# Fitting a helical minibinder to a strand edge of Cas2

An exposed protein strand poses a chemical problem: its backbone offers polar groups for hydrogen bonding, while the side chains around it may offer broad rings for packing. On this face of the CRISPR-associated protein Cas2 from Clostridium, tryptophans, histidines and charged residues all lay close together, and a 75-residue minibinder had to meet them from its helices.

Target sequence: MNVYLITYHLDHHQHDENDNLSRKIKSLGSWGHVMPSAWIVTTSMTSEEIKSSIETVIEANTLFFISKITPDHAGFLHKGALPWISECVNKDSESSDS

Starting binder: MTEEEMEELLEKAKEKVPGASLEELKKLLEEFIKEYGGEPGSKHQVIQIVAEALAEKKKISHLEAVNILYDALEQ

Predicted complex (target, then binder):
């Protein structure tokens, strides 16, 4: 399982695109909606697979970014978010490390 | 959690959350976590889904809803 940050920019007038994108992100695996336009997801998919999936529900000019979360992360988010992210990343790190 | 379980939980939360006190929210969350939270990380997923229902019904942000639910569990 991999842990990703997915972030994007949508104008507040793009309600349908936002709804469709939110549904797509939720379908990827376990998720946390940590900022208005930022999500953390766990999935077996690669970043390229997630990109291809997201591209099916957004307009061509919509900015978005997908980055794998590593053990080296920090922030200030809602209660429970950072402990959950850390738990997920540590499981991924354990399976990958020698 | 499966996508079907997530949808089922969301529907239950929409029905039960609007009338719940803080103490009742705690009991509901504990029951939902017991029913749906068998895997690591499933507690987090239950709280995220219930927060969506709470945010919609109370017309508050998702972040406010999540914090309310975590506070309820700490009682």
């Amino acid at each position: 399982m991999n842990v990703y940050l997915i972030t994007y920019h949508l104008d507040h007038h793009q309600h349908d695109e936002n709804d469709n994108l939110s549904r797509k992100i939720k379908s990827l695996g376990s998720w946390g909606h940590v900022m208005p336009s930022a999500w953390i997801v766990t999935t077996s998919m690669t970043s390229e697979e997630i990109k291809s999936s997201i591209e099916t529900v957004i307009e061509a000019n919509t900015l978005f970014f997908i980055s794998k979360i590593t053990p080296d992360h920090a922030g200030f988010l809602h209660k429970g978010a950072l402990p959950w992210i850390s738990e997920c990343v540590n499981k991924d790190s354990e399976s990958s490390d020698s | 959690m499966t996508e079907e379980e997530m949808e089922e939980l969301l529907e239950k939360a929409k029905e039960k959350v609007p009338g719940a006190s803080l103490e009742e929210l705690k009991k509901l969350l504990e029951e939902f976590i017991k029913e749906y939270g068998g895997e690591p990380g499933s507690k987090h997923q239950v709280i995220q889904i219930v927060a969506e229902a709470l945010a919609e019904k109370k017309k508050i942000s998702h972040l406010e809803a999540v914090n309310i639910l975590y506070d309820a569990l700490e009682q």

All structures and outcomes here were computed, not measured, with each effect judged by comparing how a structure prediction model rated the interfaces. Every round was made from, and compared with, the best design so far, called the working design.

## The strand edge at target Trp31

Round 1 combined H44I and Q45I, and the pair was predicted to be harmful. Binder His44 and Gln45, on helix 3, had both hydrogen-bonded to the backbone of target Trp31, while packing against target Trp84 and Trp31 respectively. Isoleucine side chains cannot make such bonds, which may have mattered, but the model could not place the mutant reliably.

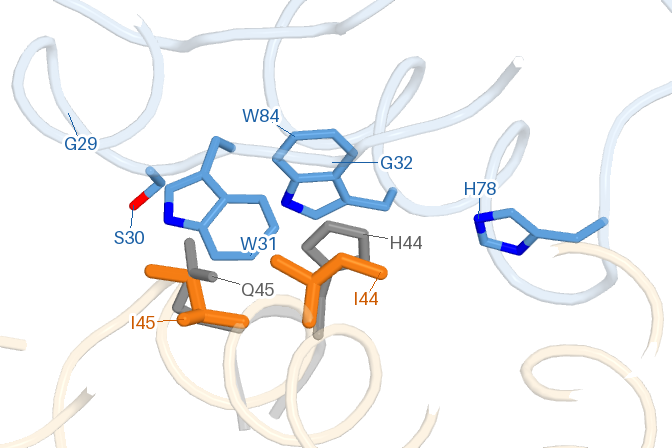
H44I and Q45I near target Trp31 and Trp84, with old side chains in gray, new ones in orange and target residues in blue. These views use one predicted model apiece and draw its polar contacts as dashes; some don't hold up in repeat predictions, and the text doesn't count them.

In round 2, Q48L left the binder less likely to bind, by the model. Binder Gln48 had lain against target Trp31 and Gly32, hydrogen-bonding to the His33 backbone and to His78. The mutant's placement was uncertain, though leucine's lack of an amide was a plausible cause.

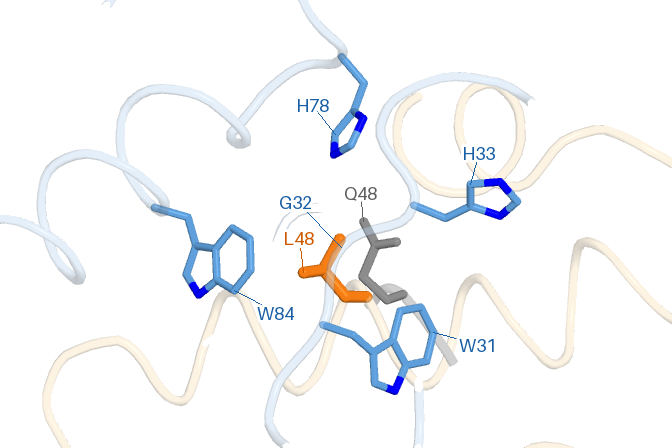
Q48L beside target Trp31, Gly32, His33 and His78.

E52W, in round 3, was predicted to be harmful. Binder Glu52 had formed a salt bridge with target Lys26 and rested on Trp31. No dependable pose emerged with tryptophan, suggesting that a large ring was a poor substitute for the charge. The starting sequence remained the working design.

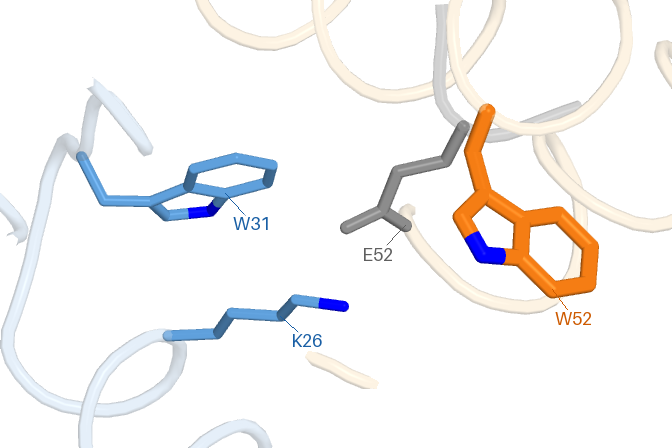
E52W with target Lys26 and Trp31.

## The rim of the site and target His78

Round 4 paired G41L with L63K and was predicted to be harmless, without any clear gain. Binder Gly41 had only grazed target Trp84 and Glu87, whereas leucine reached target Lys91. On helix 4, lysine leaned on target His78 just as Leu63 had. Neither mutation was kept.

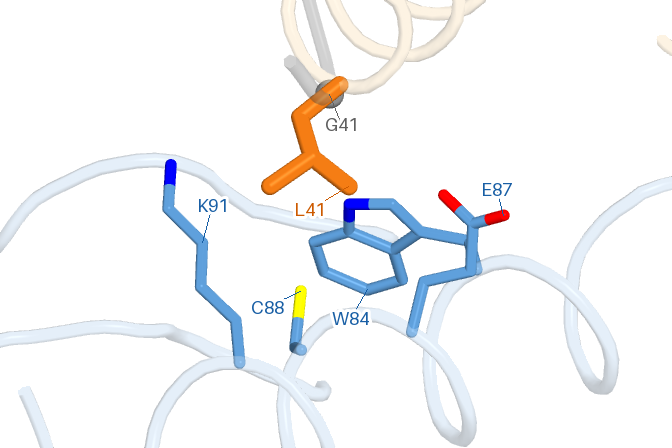
G41L near target Trp84, Glu87, Cys88 and Lys91.

With M6Q and L63D in round 5, the binder became far more likely to bind, by the model. On helix 1, Met6 had hardly reached target Gly29 and Trp31, but glutamine hydrogen-bonded to Trp31. Binder Asp63 kept leucine's packing on target His78 and added a hydrogen bond to it, while binder Glu3 gained contact with target Ser27. Both new side chains had found polar partners, so neither could take sole credit. Both entered the working design.

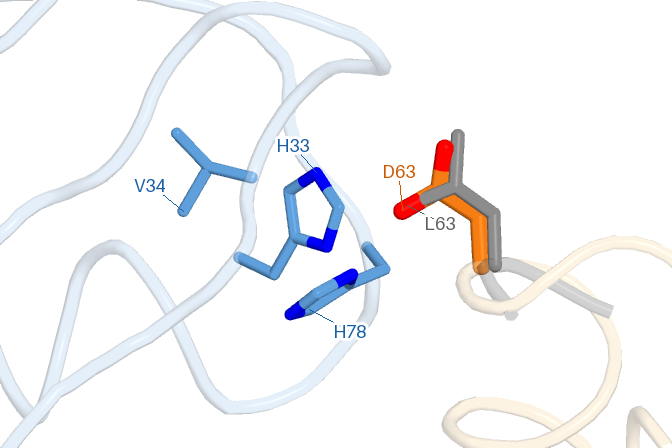
L63D beside target His33, Val34 and His78.

Round 6 brought E52F and Y70K, which together were predicted to be very harmful. The binder shifted to a different pose, where neither new residue held a steady contact. Gone were the salt bridge from binder Glu52 to target Lys26 and the packing of binder Tyr70 on target Lys79 and Gly80. Either loss could have been responsible, and the pair was dropped.

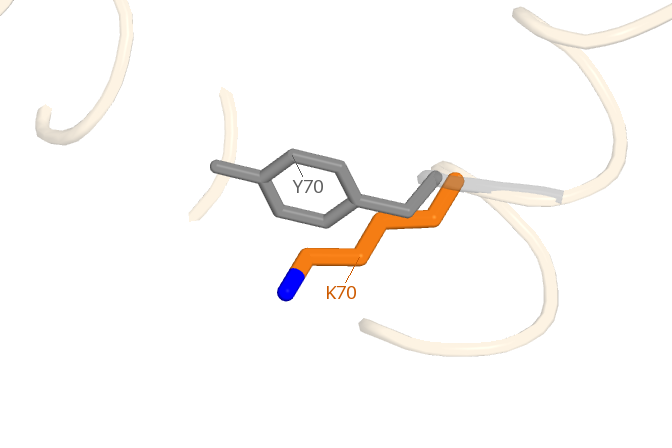
Y70K, with the old binder laid onto the new pose and no target residue near enough to draw.

The model predicted H44Y, in round 7, to be helpful. In the working design, binder His44 packed only on target Trp84. Tyrosine kept that contact, spread across target Gly32, His78, Gly80 and Ala81, and hydrogen-bonded to His78. Its longer ring probably filled the space that the small glycine and alanine residues left open. Tyr44 was carried forward.

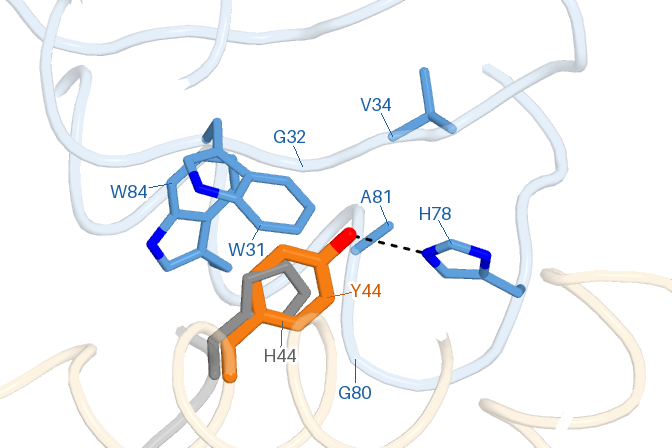
H44Y among target Gly32, His78, Gly80, Ala81 and Trp84.

V66M made the binder more likely to bind in round 8, by the model, and was adopted. Valine and methionine both packed on target His78, so the contacts did not fully explain the gain, although a flexible chain may have fitted the ring better. Meanwhile, binder Gln48 traded its hydrogen bond to His78 for one to the target Trp31 backbone.

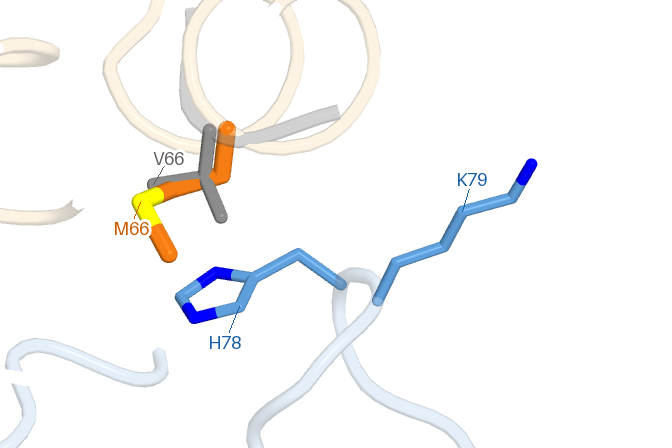
V66M next to target His78 and Lys79.

## Along the strand and out to target Glu87

Round 9 joined Q48N with H62I, a combination predicted to be helpful. The shorter amide of binder Asn48 gave up target Trp31 but still packed on Gly32 and bonded to the His33 backbone, now packing on His33 too. Binder His62 had touched only target His33, while isoleucine also covered Met35 and Pro36, a suitably nonpolar patch.

Elsewhere, binder Gln6 gained packing and a backbone hydrogen bond at target Trp31, and binder Tyr44 lost its bond to target His78. The two mutations passed into the working design with their separate contributions unknown.

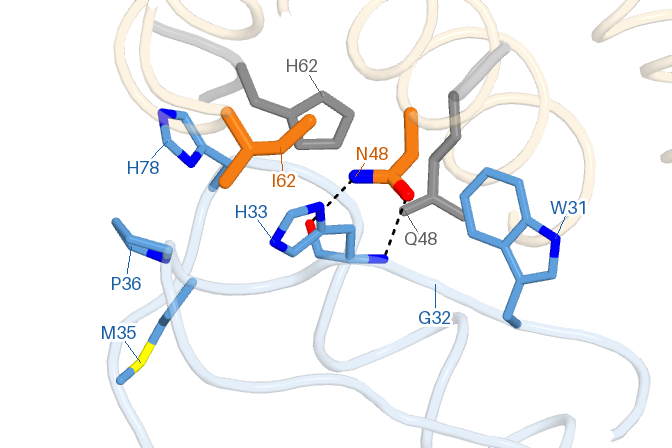
Q48N and H62I along target Trp31, Gly32, His33, Met35 and Pro36.

Q45W followed in round 10 and was predicted to be strongly harmful. Binder Gln45 had hydrogen-bonded to target Ser30 and the Trp31 backbone while packing on Trp84. Tryptophan preserved the latter contacts but merely pressed against Ser30, and the backbone of binder Gly41 lost its hydrogen bond to target Glu87. The bulky ring may have disturbed the seating of helix 3, and glutamine stayed.

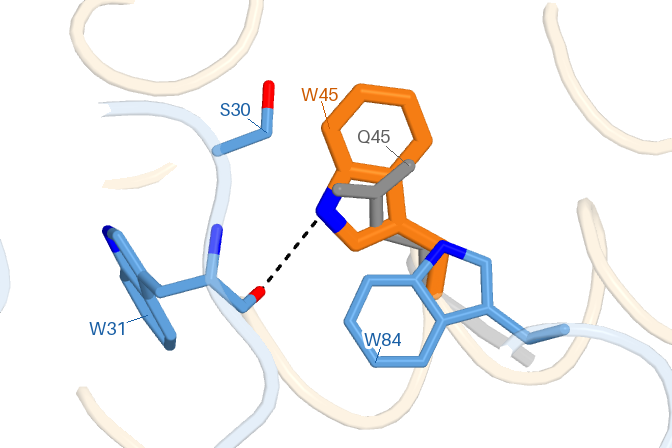
Q45W with target Ser30, Trp31 and Trp84.

After E3D and N48H in round 11, the binder was much less likely to bind, by the model. Binder Glu3 had rested on target Gly29, but the shorter aspartate only brushed Lys26. Histidine retained the contacts of binder Asn48 and added packing on target Trp31. However, binder Gln6 lost its hold on Trp31, and binder Gln45 its bond to target Ser30. Either mutation might have loosened this end of the site, so the cause stayed open, and neither was kept.

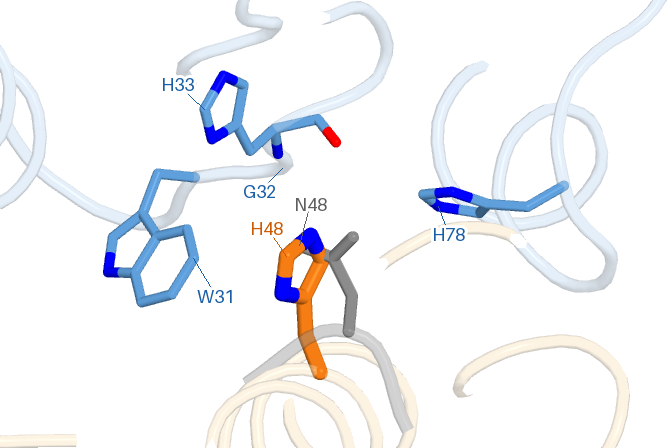
N48H beside target Trp31, Gly32, His33 and His78.

In round 12, G41D was predicted to be very harmful and was discarded. The backbone of binder Gly41 had hydrogen-bonded to target Glu87, whereas aspartate made no lasting contact, and binder Asn67 and Tyr70 lost contacts with target His78. Since leucine had been tolerated here alongside L63K, repulsion from Glu87 seemed a likelier reason than size alone.

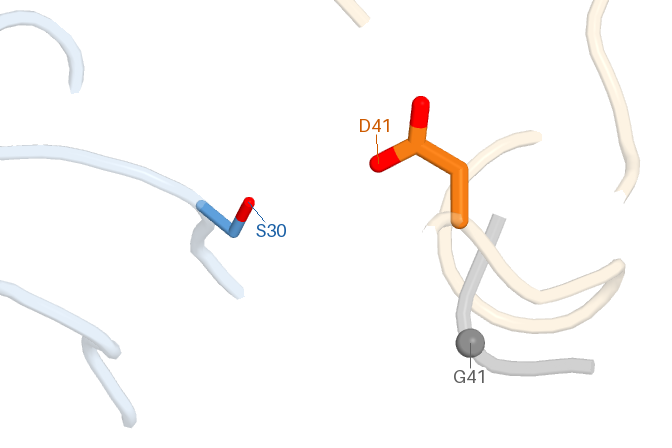
G41D, with the old binder laid onto the new pose and target Ser30 drawn.

## The loops at target Pro36 and His78

D63G, in round 13, made binding far less likely, by the model. Binder Asp63 by then packed on target Pro36, while glycine scarcely reached His78. Binder Glu3 and Gln6 also lost their contacts with target Gly29 and Trp31. Removing the side chain probably removed a support, and glycine can also weaken a helix. Asp63 stayed.

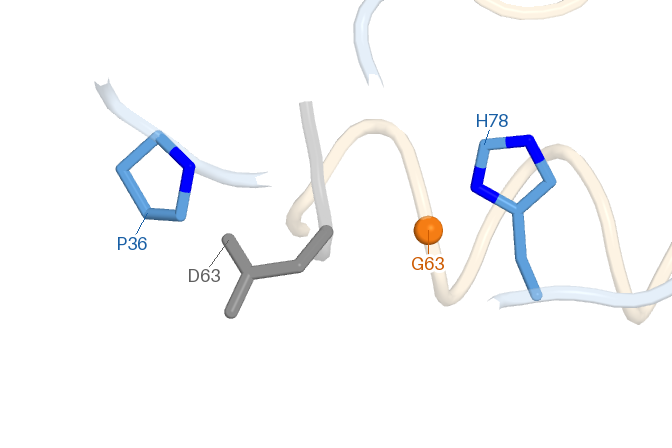
D63G near target Pro36 and His78.

Round 14 tried D63N, which was predicted to be strongly harmful. Asparagine left target Pro36 and hydrogen-bonded to His78 and the Val34 backbone, while binder Asn67 and Tyr70 lost contacts with His78. The new bonds may have come at the expense of the fit of helix 4. Charge alone was an incomplete explanation, because lysine with G41L had earlier fared about as well as leucine. The working design kept aspartate.

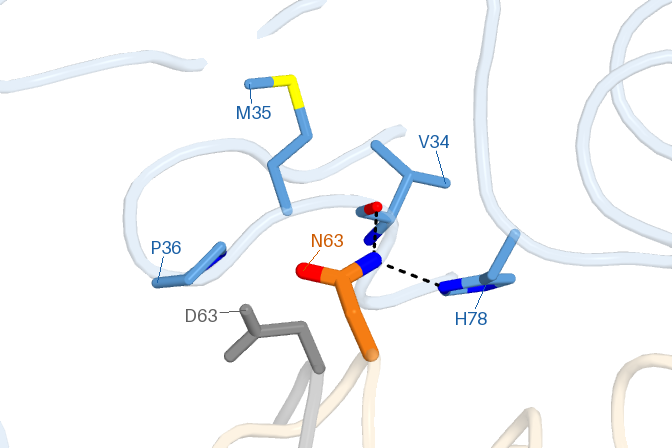
D63N with target Val34, Met35, Pro36 and His78.

## Around target His33

For E52L in round 15, the prediction was a harmful effect. Binder Glu52 had packed on target Lys26, Trp31 and Trp39, with a salt bridge to Lys26 and a hydrogen bond to His33. Leucine kept only the packing on Trp31, and new contacts from helix 1 to target Ser30 did not make up the difference. Together with the tryptophan and phenylalanine variants, this pointed to a need for the carboxylate, which was retained.

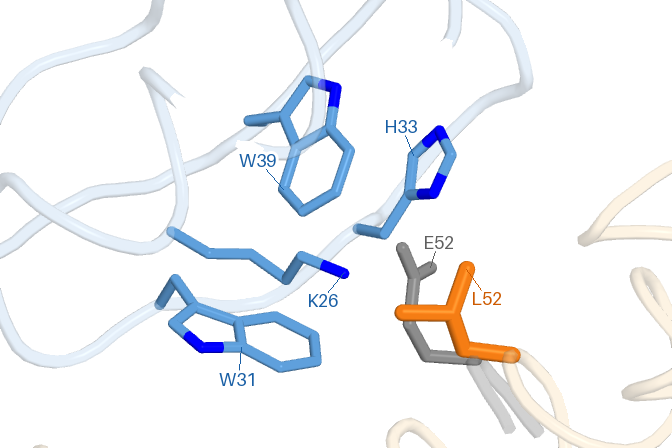
E52L among target Lys26, Trp31, His33 and Trp39.

I62Q left the binder much less likely to bind in round 16, by the model. Glutamine still packed on target His33 and gained a bond to its backbone, but gave up isoleucine's contacts with Met35 and Pro36. Binder Gln45 also lost its bond to the target Trp31 backbone. Covering the nonpolar patch appeared to be worth more than the new hydrogen bond, and Ile62 stayed.

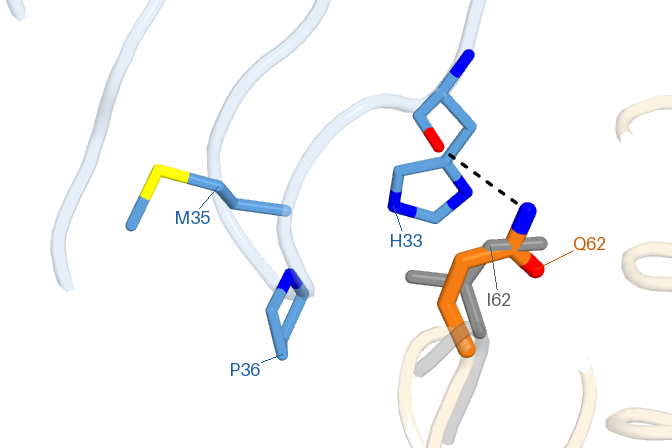
I62Q facing target His33, Met35 and Pro36.

Round 17 combined Q6A and I62L, which were predicted to be very harmful. Alanine lost the packing and backbone bond that binder Gln6 had made at target Trp31. Leucine reached target His33 but missed Met35 and Pro36, hinting that isoleucine's branching mattered as well as its nonpolar character. The blame could not be divided, and both were set aside.

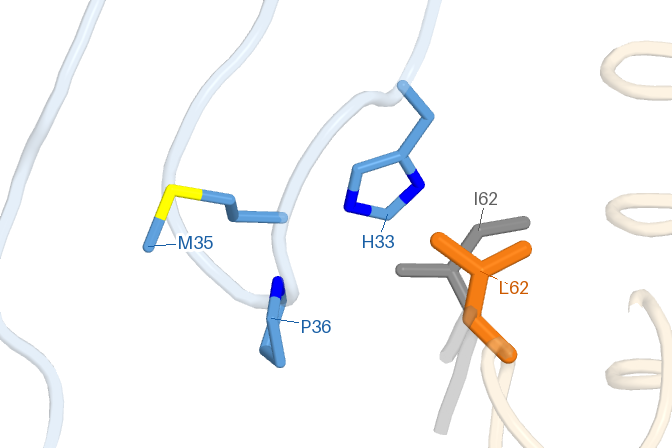
I62L facing target His33, Met35 and Pro36.

With P40R and M66Y in round 18, binding became far less likely, by the model. Binder Pro40 had just skimmed target Glu87, and arginine found no steady partner despite its complementary charge. Tyrosine kept the packing of binder Met66 on target His78 and bonded to the His33 backbone. Yet binder Gln6, Gly41 and Gln45 lost hydrogen bonds to target Trp31, Glu87 and Ser30 respectively. Either mutation could have shifted the binder, and neither was kept.

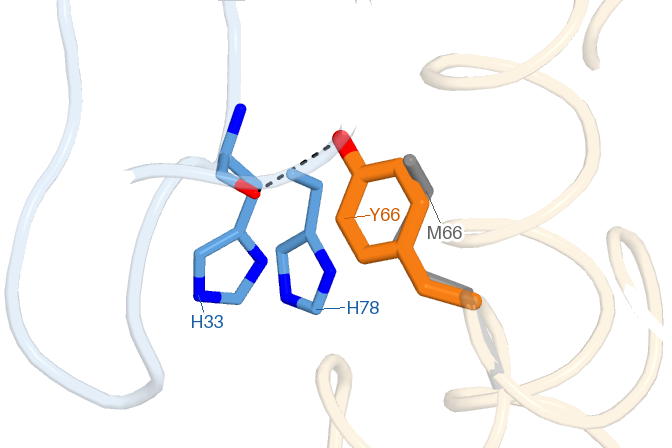
M66Y with target His33 and His78.

## The whole interface

The best design overall came from round 9 and carried M6Q, H44Y, Q48N, H62I, L63D and V66M. By the model, it was far more likely to bind than the start, and its interface was predicted with confidence.

Final binder: MTEEEQEELLEKAKEKVPGASLEELKKLLEEFIKEYGGEPGSKYQVINIVAEALAEKKKISIDEAMNILYDALEQ

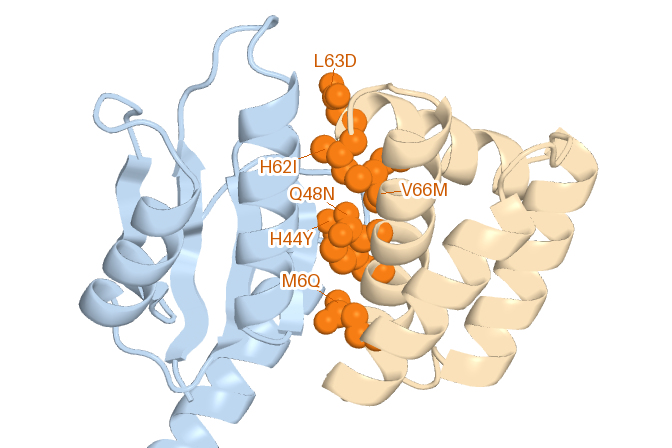
The final complex, with the target pale blue, the binder pale orange and side chains that differ from the start as orange spheres.

The predictions favored amides along the target strand: binder Gln6 and Gln45 at the Trp31 backbone, and Asn48 at the His33 backbone. They favored an acid at binder position 52, facing target Lys26 and His33, and aspartate at 63 beside target Pro36. For packing, they favored binder Tyr44 over target Gly80, Ala81 and Trp84, Ile62 across target His33, Met35 and Pro36, and a flexible Met66 on target His78, supported by binder Asn67 and Tyr70.

The predictions disfavored nonpolar or bulky replacements at binder positions 45, 48 and 52, an acid at 41 near target Glu87, glutamine at 62, and glycine or asparagine at 63. A new hydrogen bond was not enough when the surrounding contacts gave way.